# Tuning a nanobody against a bacterial ParE-like toxin domain

A binder at this site had to meet two chemical demands. Leucines, isoleucines and a phenylalanine on the target offered a hydrophobic surface to cover, while glutamates and a lysine beside them needed polar partners or continued access to water. The target was a bacterial ParE-like toxin domain-containing protein, and the binder was a nanobody (VHH). All structures and affinity changes described here were predicted by models, and none was checked by experiment.

Target sequence: MKSETTEKFRLLFAAAPKDCQIRIRGAYRLWKKNPLHPSLRFKKVHPCLPIYSARVDLDWRAVGILEESTLIWFWVGPHQQYEALLKLLLNR

Starting nanobody: EVQLVESGGGLVRAGGSLRLSCAASLRRGLRLLYLAGWFRQDPGKEREFVAAIKWSDDSTSYPDSVKGRFTISKDNARNAVYLQMNNLKPEDTAVYYCAVRNLADIRRGEYDYWGQGTQVTVSS

Predicted starting complex, target first:
Amino acid sequence: MKSETTEKFRLLFAAAPKDCQIRIRGAYRLWKKNPLHPSLRFKKVHPCLPIYSARVDLDWRAVGILEESTLIWFWVGPHQQYEALLKLLLNR
Amino acid sequence: EVQLVESGGGLVRAGGSLRLSCAASLRRGLRLLYLAGWFRQDPGKEREFVAAIKWSDDSTSYPDSVKGRFTISKDNARNAVYLQMNNLKPEDTAVYYCAVRNLADIRRGEYDYWGQGTQVTVSS
Repeated sequence: MKSETTEKFRLLFAAAPKDCQIRIRGAYRLWKKNPLHPSLRFKKVHPCLPIYSARVDLDWRAVGILEESTLIWFWVGPHQQYEALLKLLLNR
Repeated sequence: EVQLVESGGGLVRAGGSLRLSCAASLRRGLRLLYLAGWFRQDPGKEREFVAAIKWSDDSTSYPDSVKGRFTISKDNARNAVYLQMNNLKPEDTAVYYCAVRNLADIRRGEYDYWGQGTQVTVSS
């Protein structure tokens, strides 16, 4: 599975604490090798749109949208902000 | 990261119609995360919201000043957004801007990318 990042994702990554940046890179390397690895909990998180999340660590999540065979990572951050993001994307 | 180019502006008599187009360079997958909008600005005034459409479900929004006269739409195949302006009035004279807002951005009301604008002039 191919992947890309958005400018917004890269800004969020750069703003993350350094230890989180290390764990995000580690989660990405694991995802590239095996996106089905159990620790990633890689799953679709929107009922209609092809939006997926992966677990970076206990608190942090990354979110992407699938275009054909390319996952485009557009967000990364801590769990509370992740829950707010999901509410926003589900917009009910 | 996103380029927006407006077209379709011009001179029209009061009561006439124009159709504005906005060509967007959004990737097909990413545009589902965006709200597209039209704004207008007279010289010396603040930009005024005119119309918005959510790319994912086609929901639309308009202020009272244009409701019933203006219609926003999109064409997924052409990656374009349109503004149909009917029953134009001299007070509709302005530079019209296309803009997009990332709905995945928690910050409220901020449009991320803007076009260069297209002039609409309505003569009496």

Residues are numbered sequentially along each chain, without an antibody numbering scheme. Each mutant carried one new mutation in the nanobody and was compared with the parent sequence, the best design up to that point. A mutation was carried forward only if predicted affinity rose.

## 1. R27Y

Arg27, in CDR1, formed salt bridges with target Glu4 and Glu67 and rested against Ile72. With tyrosine in its place, predicted affinity fell. The ring lay against target Glu4 and Ile72, but the salt bridges were gone, and neutral packing apparently could not replace them.

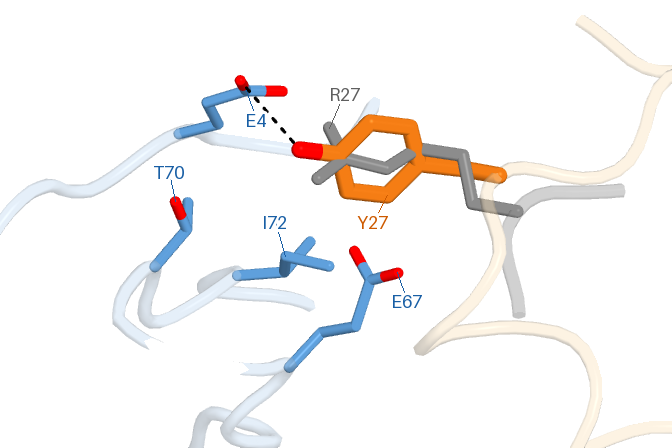
R27Y near target Glu4, Glu67, Thr70 and Ile72, with the old side chain gray, the new one orange and target residues blue. Dashes in these pictures mark polar contacts in a single prediction; the text follows the consensus of the predictions, so the two can differ.

## 2. R28N

Neighboring Arg28 only grazed target Glu67. Changing it to asparagine left predicted affinity about level. Asn28 made a backbone hydrogen bond to that glutamate, and binder Ile106 gained contact with target Leu88, without net benefit. This arginine's charge seemed dispensable.

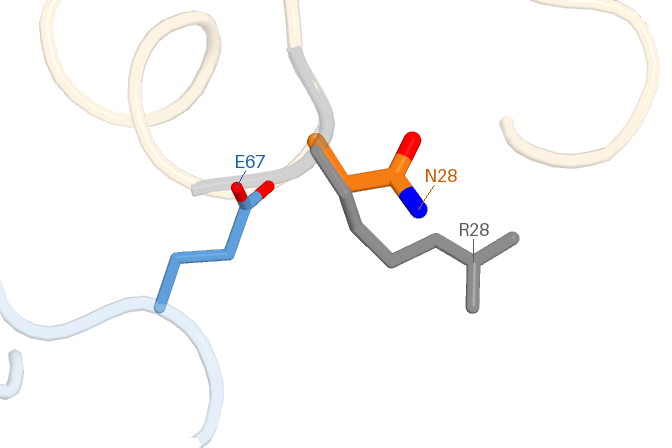
R28N beside target Glu67.

## 3. L33I

Leu33, in CDR1, sat against target Ile65 and Phe74. Its isomer isoleucine caused a steep fall in predicted affinity, and the mutant had no reliable binding pose. Isoleucine is similarly hydrophobic but branches closer to the backbone, so shape was the likely problem.

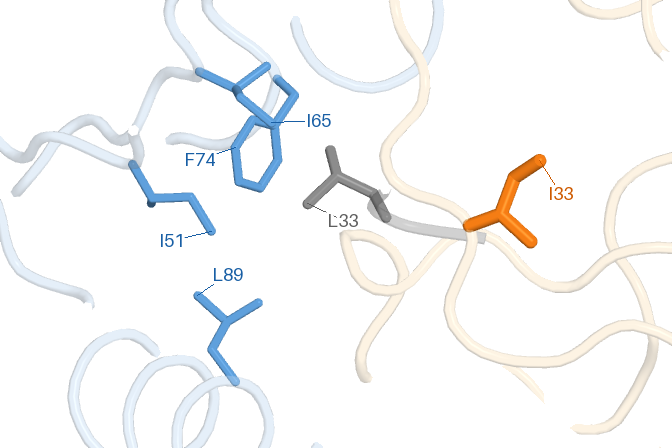
L33I with target Ile51, Ile65, Phe74 and Leu89.

## 4. K54R

Lys54, in CDR2, made only marginal contact with target Asn91. When it became arginine, predicted affinity rose, and this mutant became the parent sequence.

Arg54 hydrogen-bonded to the backbone of target Asn91 and Arg92 and lay against Arg92, although binder Leu32 lost contact with target Leu49. Arginine keeps lysine's charge but reaches farther and spreads its hydrogen-bond donors across a flat guanidinium group. That probably suited the backbone oxygens at the target's C-terminal end.

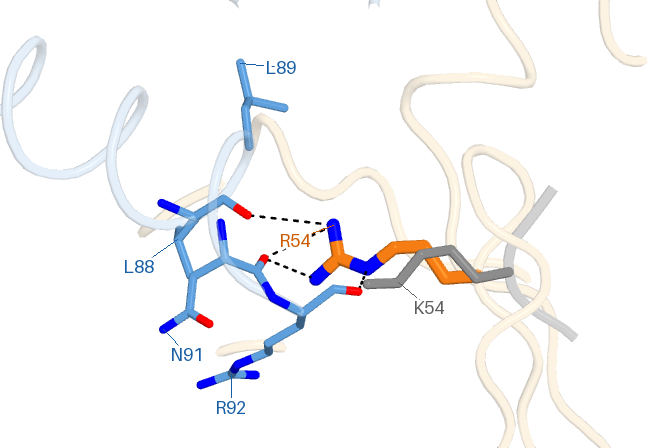
K54R with target Leu88, Leu89, Asn91 and Arg92.

## 5. L33F

Phenylalanine replaced Leu33, the partner of target Ile65 and Phe74. Predicted affinity dropped sharply, and the complex could not be modelled with confidence. A rigid ring may have been too bulky here. Together with L33I, this suggested that the patch needed leucine's shape as well as its hydrophobicity.

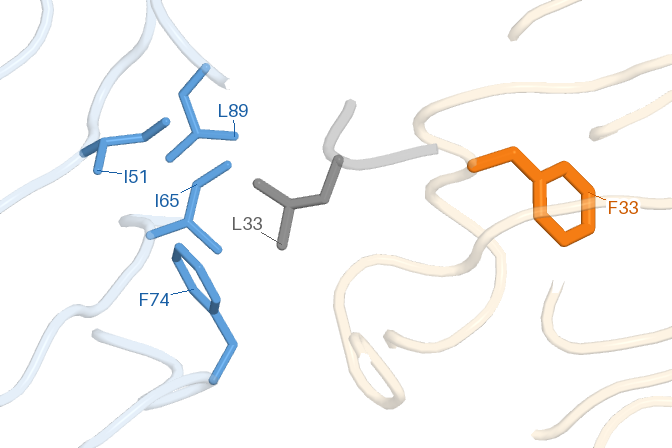
L33F laid onto the parent's pose, with target Ile51, Ile65, Phe74 and Leu89.

## 6. R101W

Arg101, in CDR3, lay close to target Arg92, a potentially repulsive pairing. Substituting tryptophan lowered predicted affinity greatly and left the pose uncertain. The contacts did not explain this; perhaps the arginine supported the loop's conformation, or the large indole did not fit.

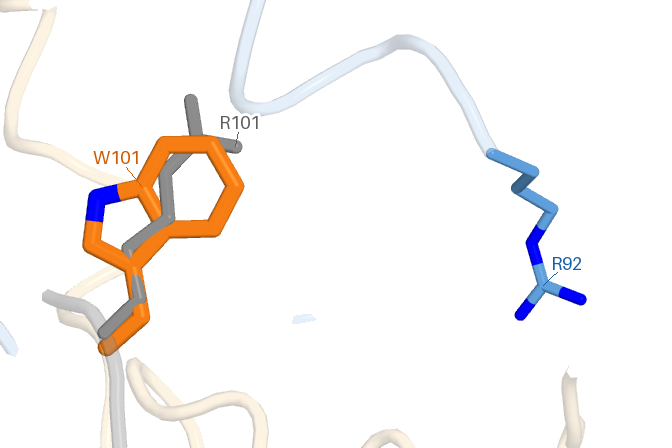
R101W near target Arg92.

## 7. L30M

Leu30, in CDR1, nestled against target Thr6 and Ile72. Predicted affinity declined with methionine. Met30 kept both partners, but binder Arg27 stopped packing against target Glu67. The unbranched, more flexible side chain may have held this part of the loop less firmly.

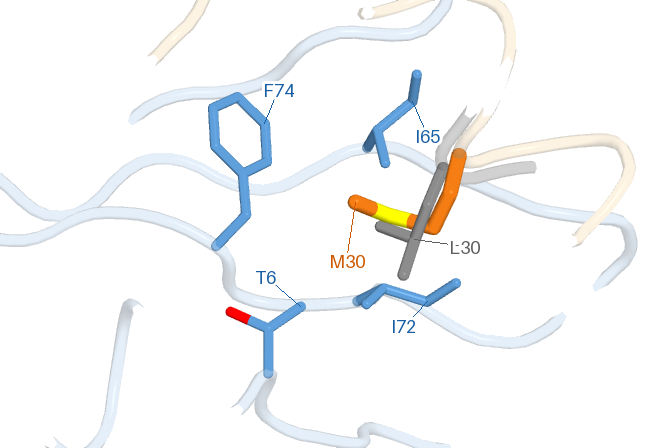
L30M with target Thr6, Ile65, Ile72 and Phe74.

## 8. D57G

Asp57, in CDR2, brushed target Arg92. Replacing it with glycine brought predicted affinity down. Gly57 had no lasting contact with the target, and the return of binder Leu32 to target Leu49 did not compensate. The cost could have come from a looser loop or the loss of a weak charge attraction.

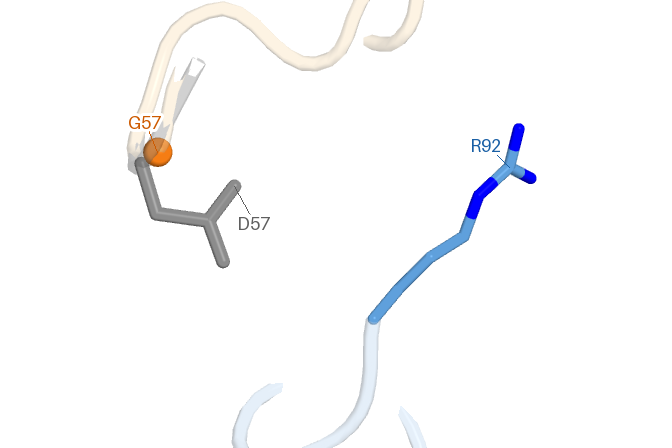
D57G near target Arg92.

## 9. R54G

Arg54, which bonded to the backbone of target Asn91 and Arg92, was changed to glycine. A large fall in predicted affinity followed. Gly54 made no stable target contact, and over in CDR1, Arg27 lost its packing against target Glu67 and Ile72. This suggested that a long hydrogen-bond donor at position 54 helped seat the whole nanobody.

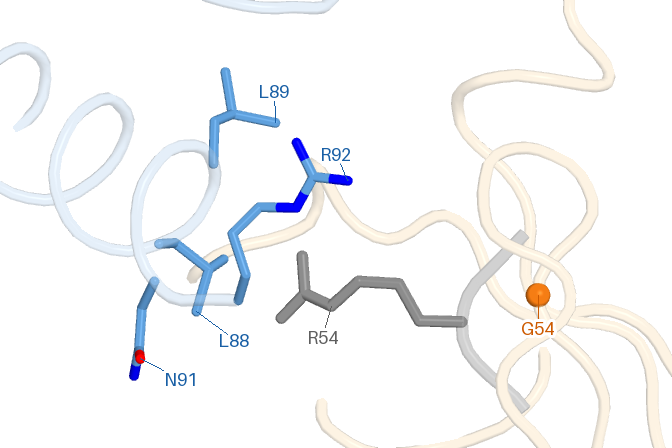
R54G with target Leu88, Leu89, Asn91 and Arg92.

## 10. D105G

Asp105, in CDR3, lay against target Lys8 and formed a salt bridge with it. With glycine there, predicted affinity was essentially unchanged.

Gly105 made no persistent contact, and the interface shifted elsewhere. Binder Arg54 traded its bond to the target Asn91 backbone and its packing on Arg92 for other contacts with Asn91. Binder Asp57 also bonded to Asn91, while Ile106 left target Gln81. Either these shifts offset the loss or the salt bridge had been worth little.

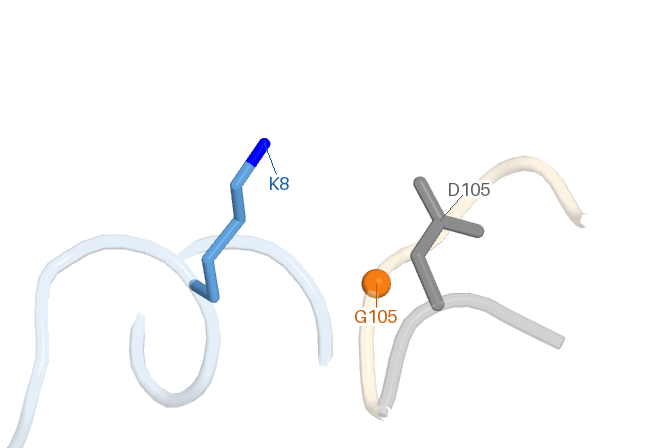
D105G beside target Lys8.

## 11. L30H

Histidine took the place of Leu30, which contacted target Thr6 and Ile72. Predicted affinity fell heavily, and no dependable pose emerged. A polar, rigid imidazole was probably a poor match for this partly hydrophobic spot, where even nonpolar methionine had fallen short.

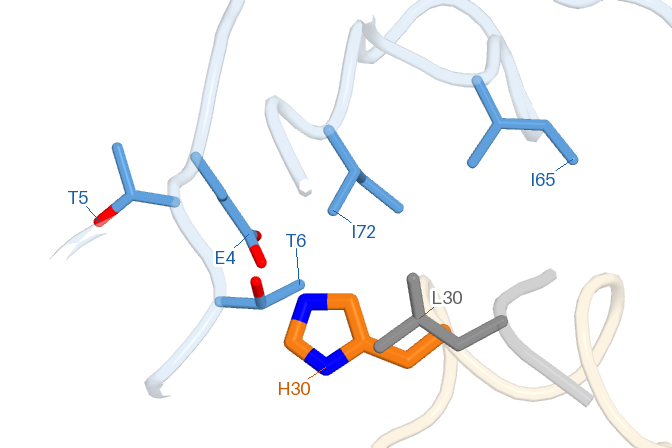
L30H with target Glu4, Thr5, Thr6, Ile65 and Ile72.

## 12. N102A

Asn102, in CDR3, had only a glancing contact with target Lys8. Trimming it to alanine reduced predicted affinity. Ala102 did not consistently reach the target, and binder Arg27 lost its packing on target Glu67. So faint a contact hardly explained the fall; the amide may have helped organize CDR3.

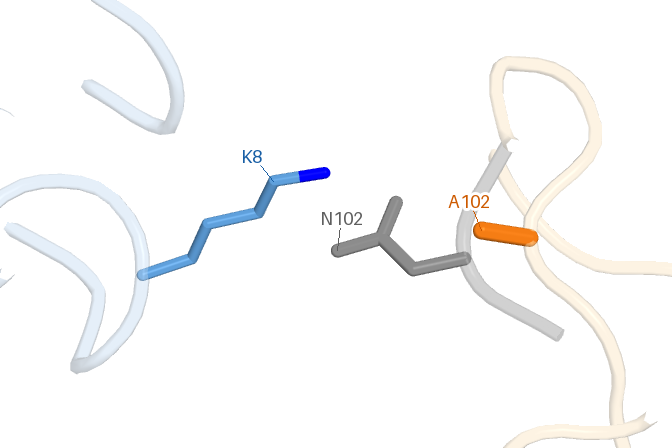
N102A near target Lys8.

## 13. Y113F

Tyr113, in CDR3, scarcely reached target Glu7. Removing its hydroxyl to give phenylalanine made little difference to predicted affinity. Phe113 had no steady partner on the target, so the hydroxyl appeared to have contributed little.

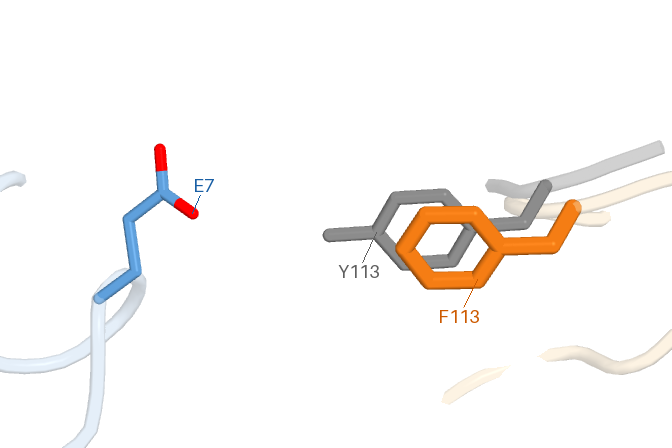
Y113F near target Glu7.

## 14. R27K

Lysine replaced Arg27, which bridged target Glu4 and Glu67 and packed against Glu67 and Ile72. Predicted affinity went down.

Lys27 retained only the salt bridge to target Glu4. Binder Arg28 came to rest on target Glu67, and Arg54 lost its bond to the target Asn91 backbone. Positive charge alone was apparently insufficient, since lysine's compact amino group did not span the glutamates as the guanidinium had.

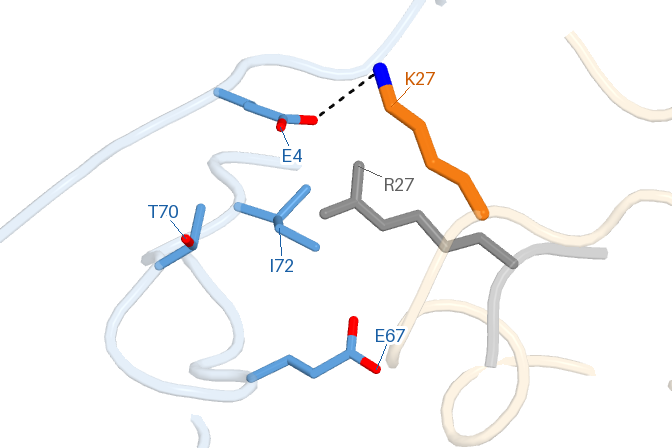
R27K with target Glu4, Glu67, Thr70 and Ile72.

## 15. R27A

Arg27, the link to target Glu4, Glu67 and Ile72, was shortened to alanine. Predicted affinity plunged, and the mutant's placement became uncertain. Tyrosine and lysine had each preserved part of arginine's role, whereas a methyl group presumably offered neither reach nor charge.

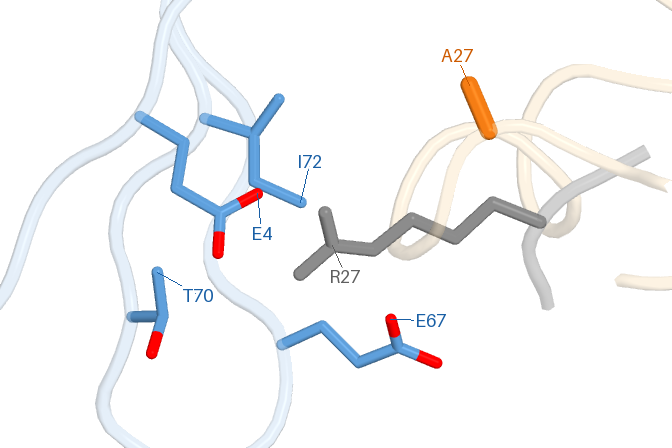
R27A with target Glu4, Glu67, Thr70 and Ile72.

## 16. I106K

Ile106, in CDR3, lay along a target helix at Gln81, Leu85 and Leu88. Lysine at this position lowered predicted affinity. It only skimmed target Gln81 and Leu88, and binder Arg54 lost its bond to the target Asn91 backbone. A charged tip that favors water was probably ill suited to covering these leucines.

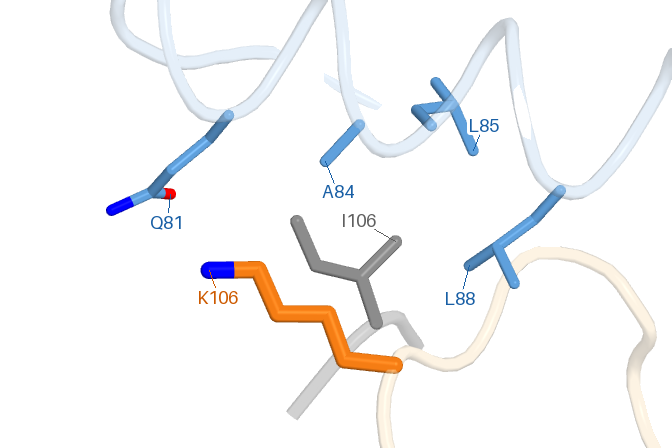
I106K with target Gln81, Ala84, Leu85 and Leu88.

## 17. S56V

Ser56, in CDR2, touched target Leu49. Exchanging it for valine produced a severe drop in predicted affinity, with no trustworthy pose. Although a hydrophobic side chain might seem a natural partner for leucine, valine's branching may have crowded the contact or strained the loop.

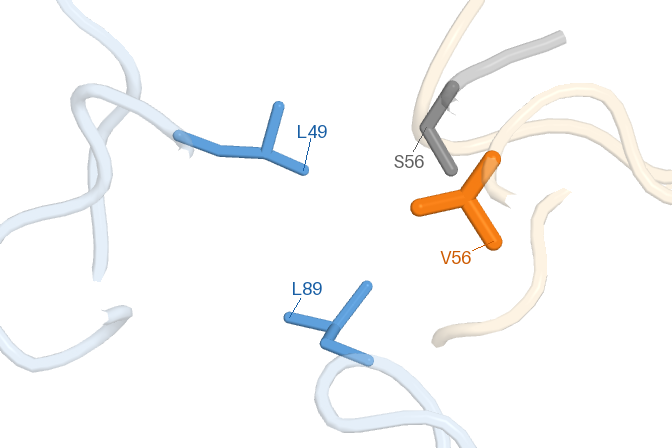
S56V with target Leu49 and Leu89.

## 18. D105N

Asp105, the salt-bridge partner of target Lys8, was changed to its neutral amide, asparagine. Predicted affinity rose, and the mutation joined K54R in the parent sequence.

Asn105 still lay against target Lys8 and now hydrogen-bonded to it, though binder Arg54 lost its bond to the target Asn91 backbone. An amide is generally less costly to remove from water than a carboxylate. Asparagine may therefore have kept a useful contact at a lower price, which would also fit glycine's level result: it had shed both the contact and the cost.

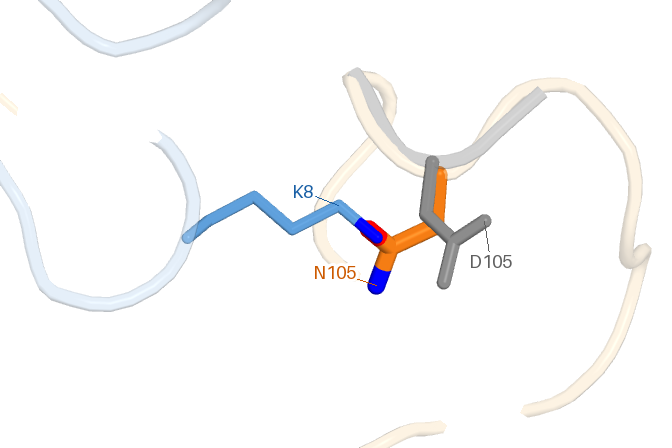
D105N beside target Lys8.

## 19. R27I

Isoleucine was substituted for Arg27, which engaged target Glu4, Glu67 and Ile72. The fall in predicted affinity was large, and the model found no convincing pose. Like alanine, isoleucine was uncharged and probably too short, and any hydrophobic contact with target Ile72 apparently could not make up for that.

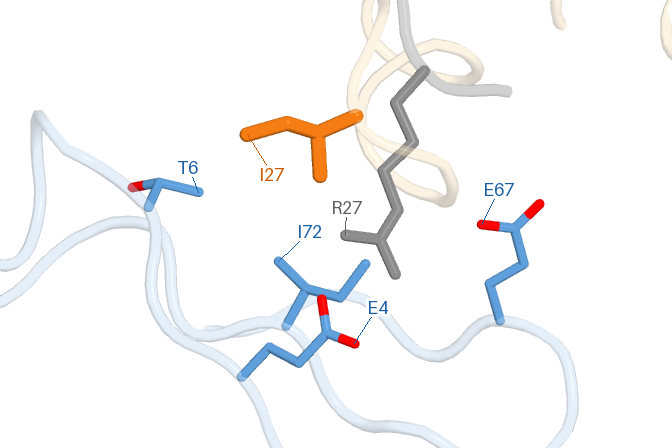
R27I with target Glu4, Thr6, Glu67 and Ile72.

## The resulting nanobody

The best design carried K54R and D105N. Its predicted affinity was far above that of the starting nanobody, and its interface was modelled with moderate confidence.

Final sequence: EVQLVESGGGLVRAGGSLRLSCAASLRRGLRLLYLAGWFRQDPGKEREFVAAIRWSDDSTSYPDSVKGRFTISKDNARNAVYLQMNNLKPEDTAVYYCAVRNLANIRRGEYDYWGQGTQVTVSS

In this model, binder Arg54 bonded to the backbone of target Leu88 and Leu89 and rested on Asn91, so its exact partners varied between designs. Binder Arg28 formed a salt bridge with target Glu68.

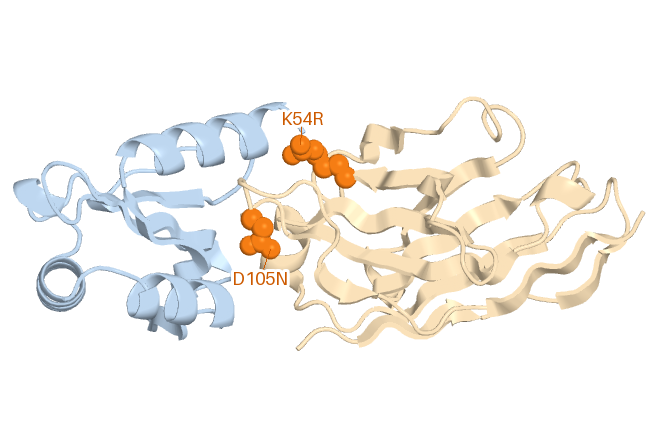
The final complex, with the target pale blue, the binder pale orange and the side chains that differ from the start as orange spheres.

## What this target wants from a binder

The predictions favored an arginine at each of two anchor points. Binder Arg27 spanned target Glu4 and Glu67 while covering Ile72, and every replacement tried was poorer. Binder Arg54 supplied hydrogen bonds to the target's C-terminal backbone, outperforming both lysine and glycine.

For the hydrophobic surface, they favored closely fitted aliphatic side chains: binder Leu30 against target Thr6 and Ile72, Leu33 against target Ile65 and Phe74, and Ile106 against target Leu85 and Leu88. Beside target Lys8, neutral Asn105 was preferred to a salt-bridging aspartate, and beside target Leu49, small Ser56 was preferred to valine.

The models argued against reshaping the two binder leucines, even conservatively, and against placing a positive charge at position 106. They also discouraged treating lightly engaged residues as free to change. Binder positions 28 and 113 tolerated the mutations tried, but Asp57, Arg101 and Asn102 were better left in place despite their sparse contact with the target.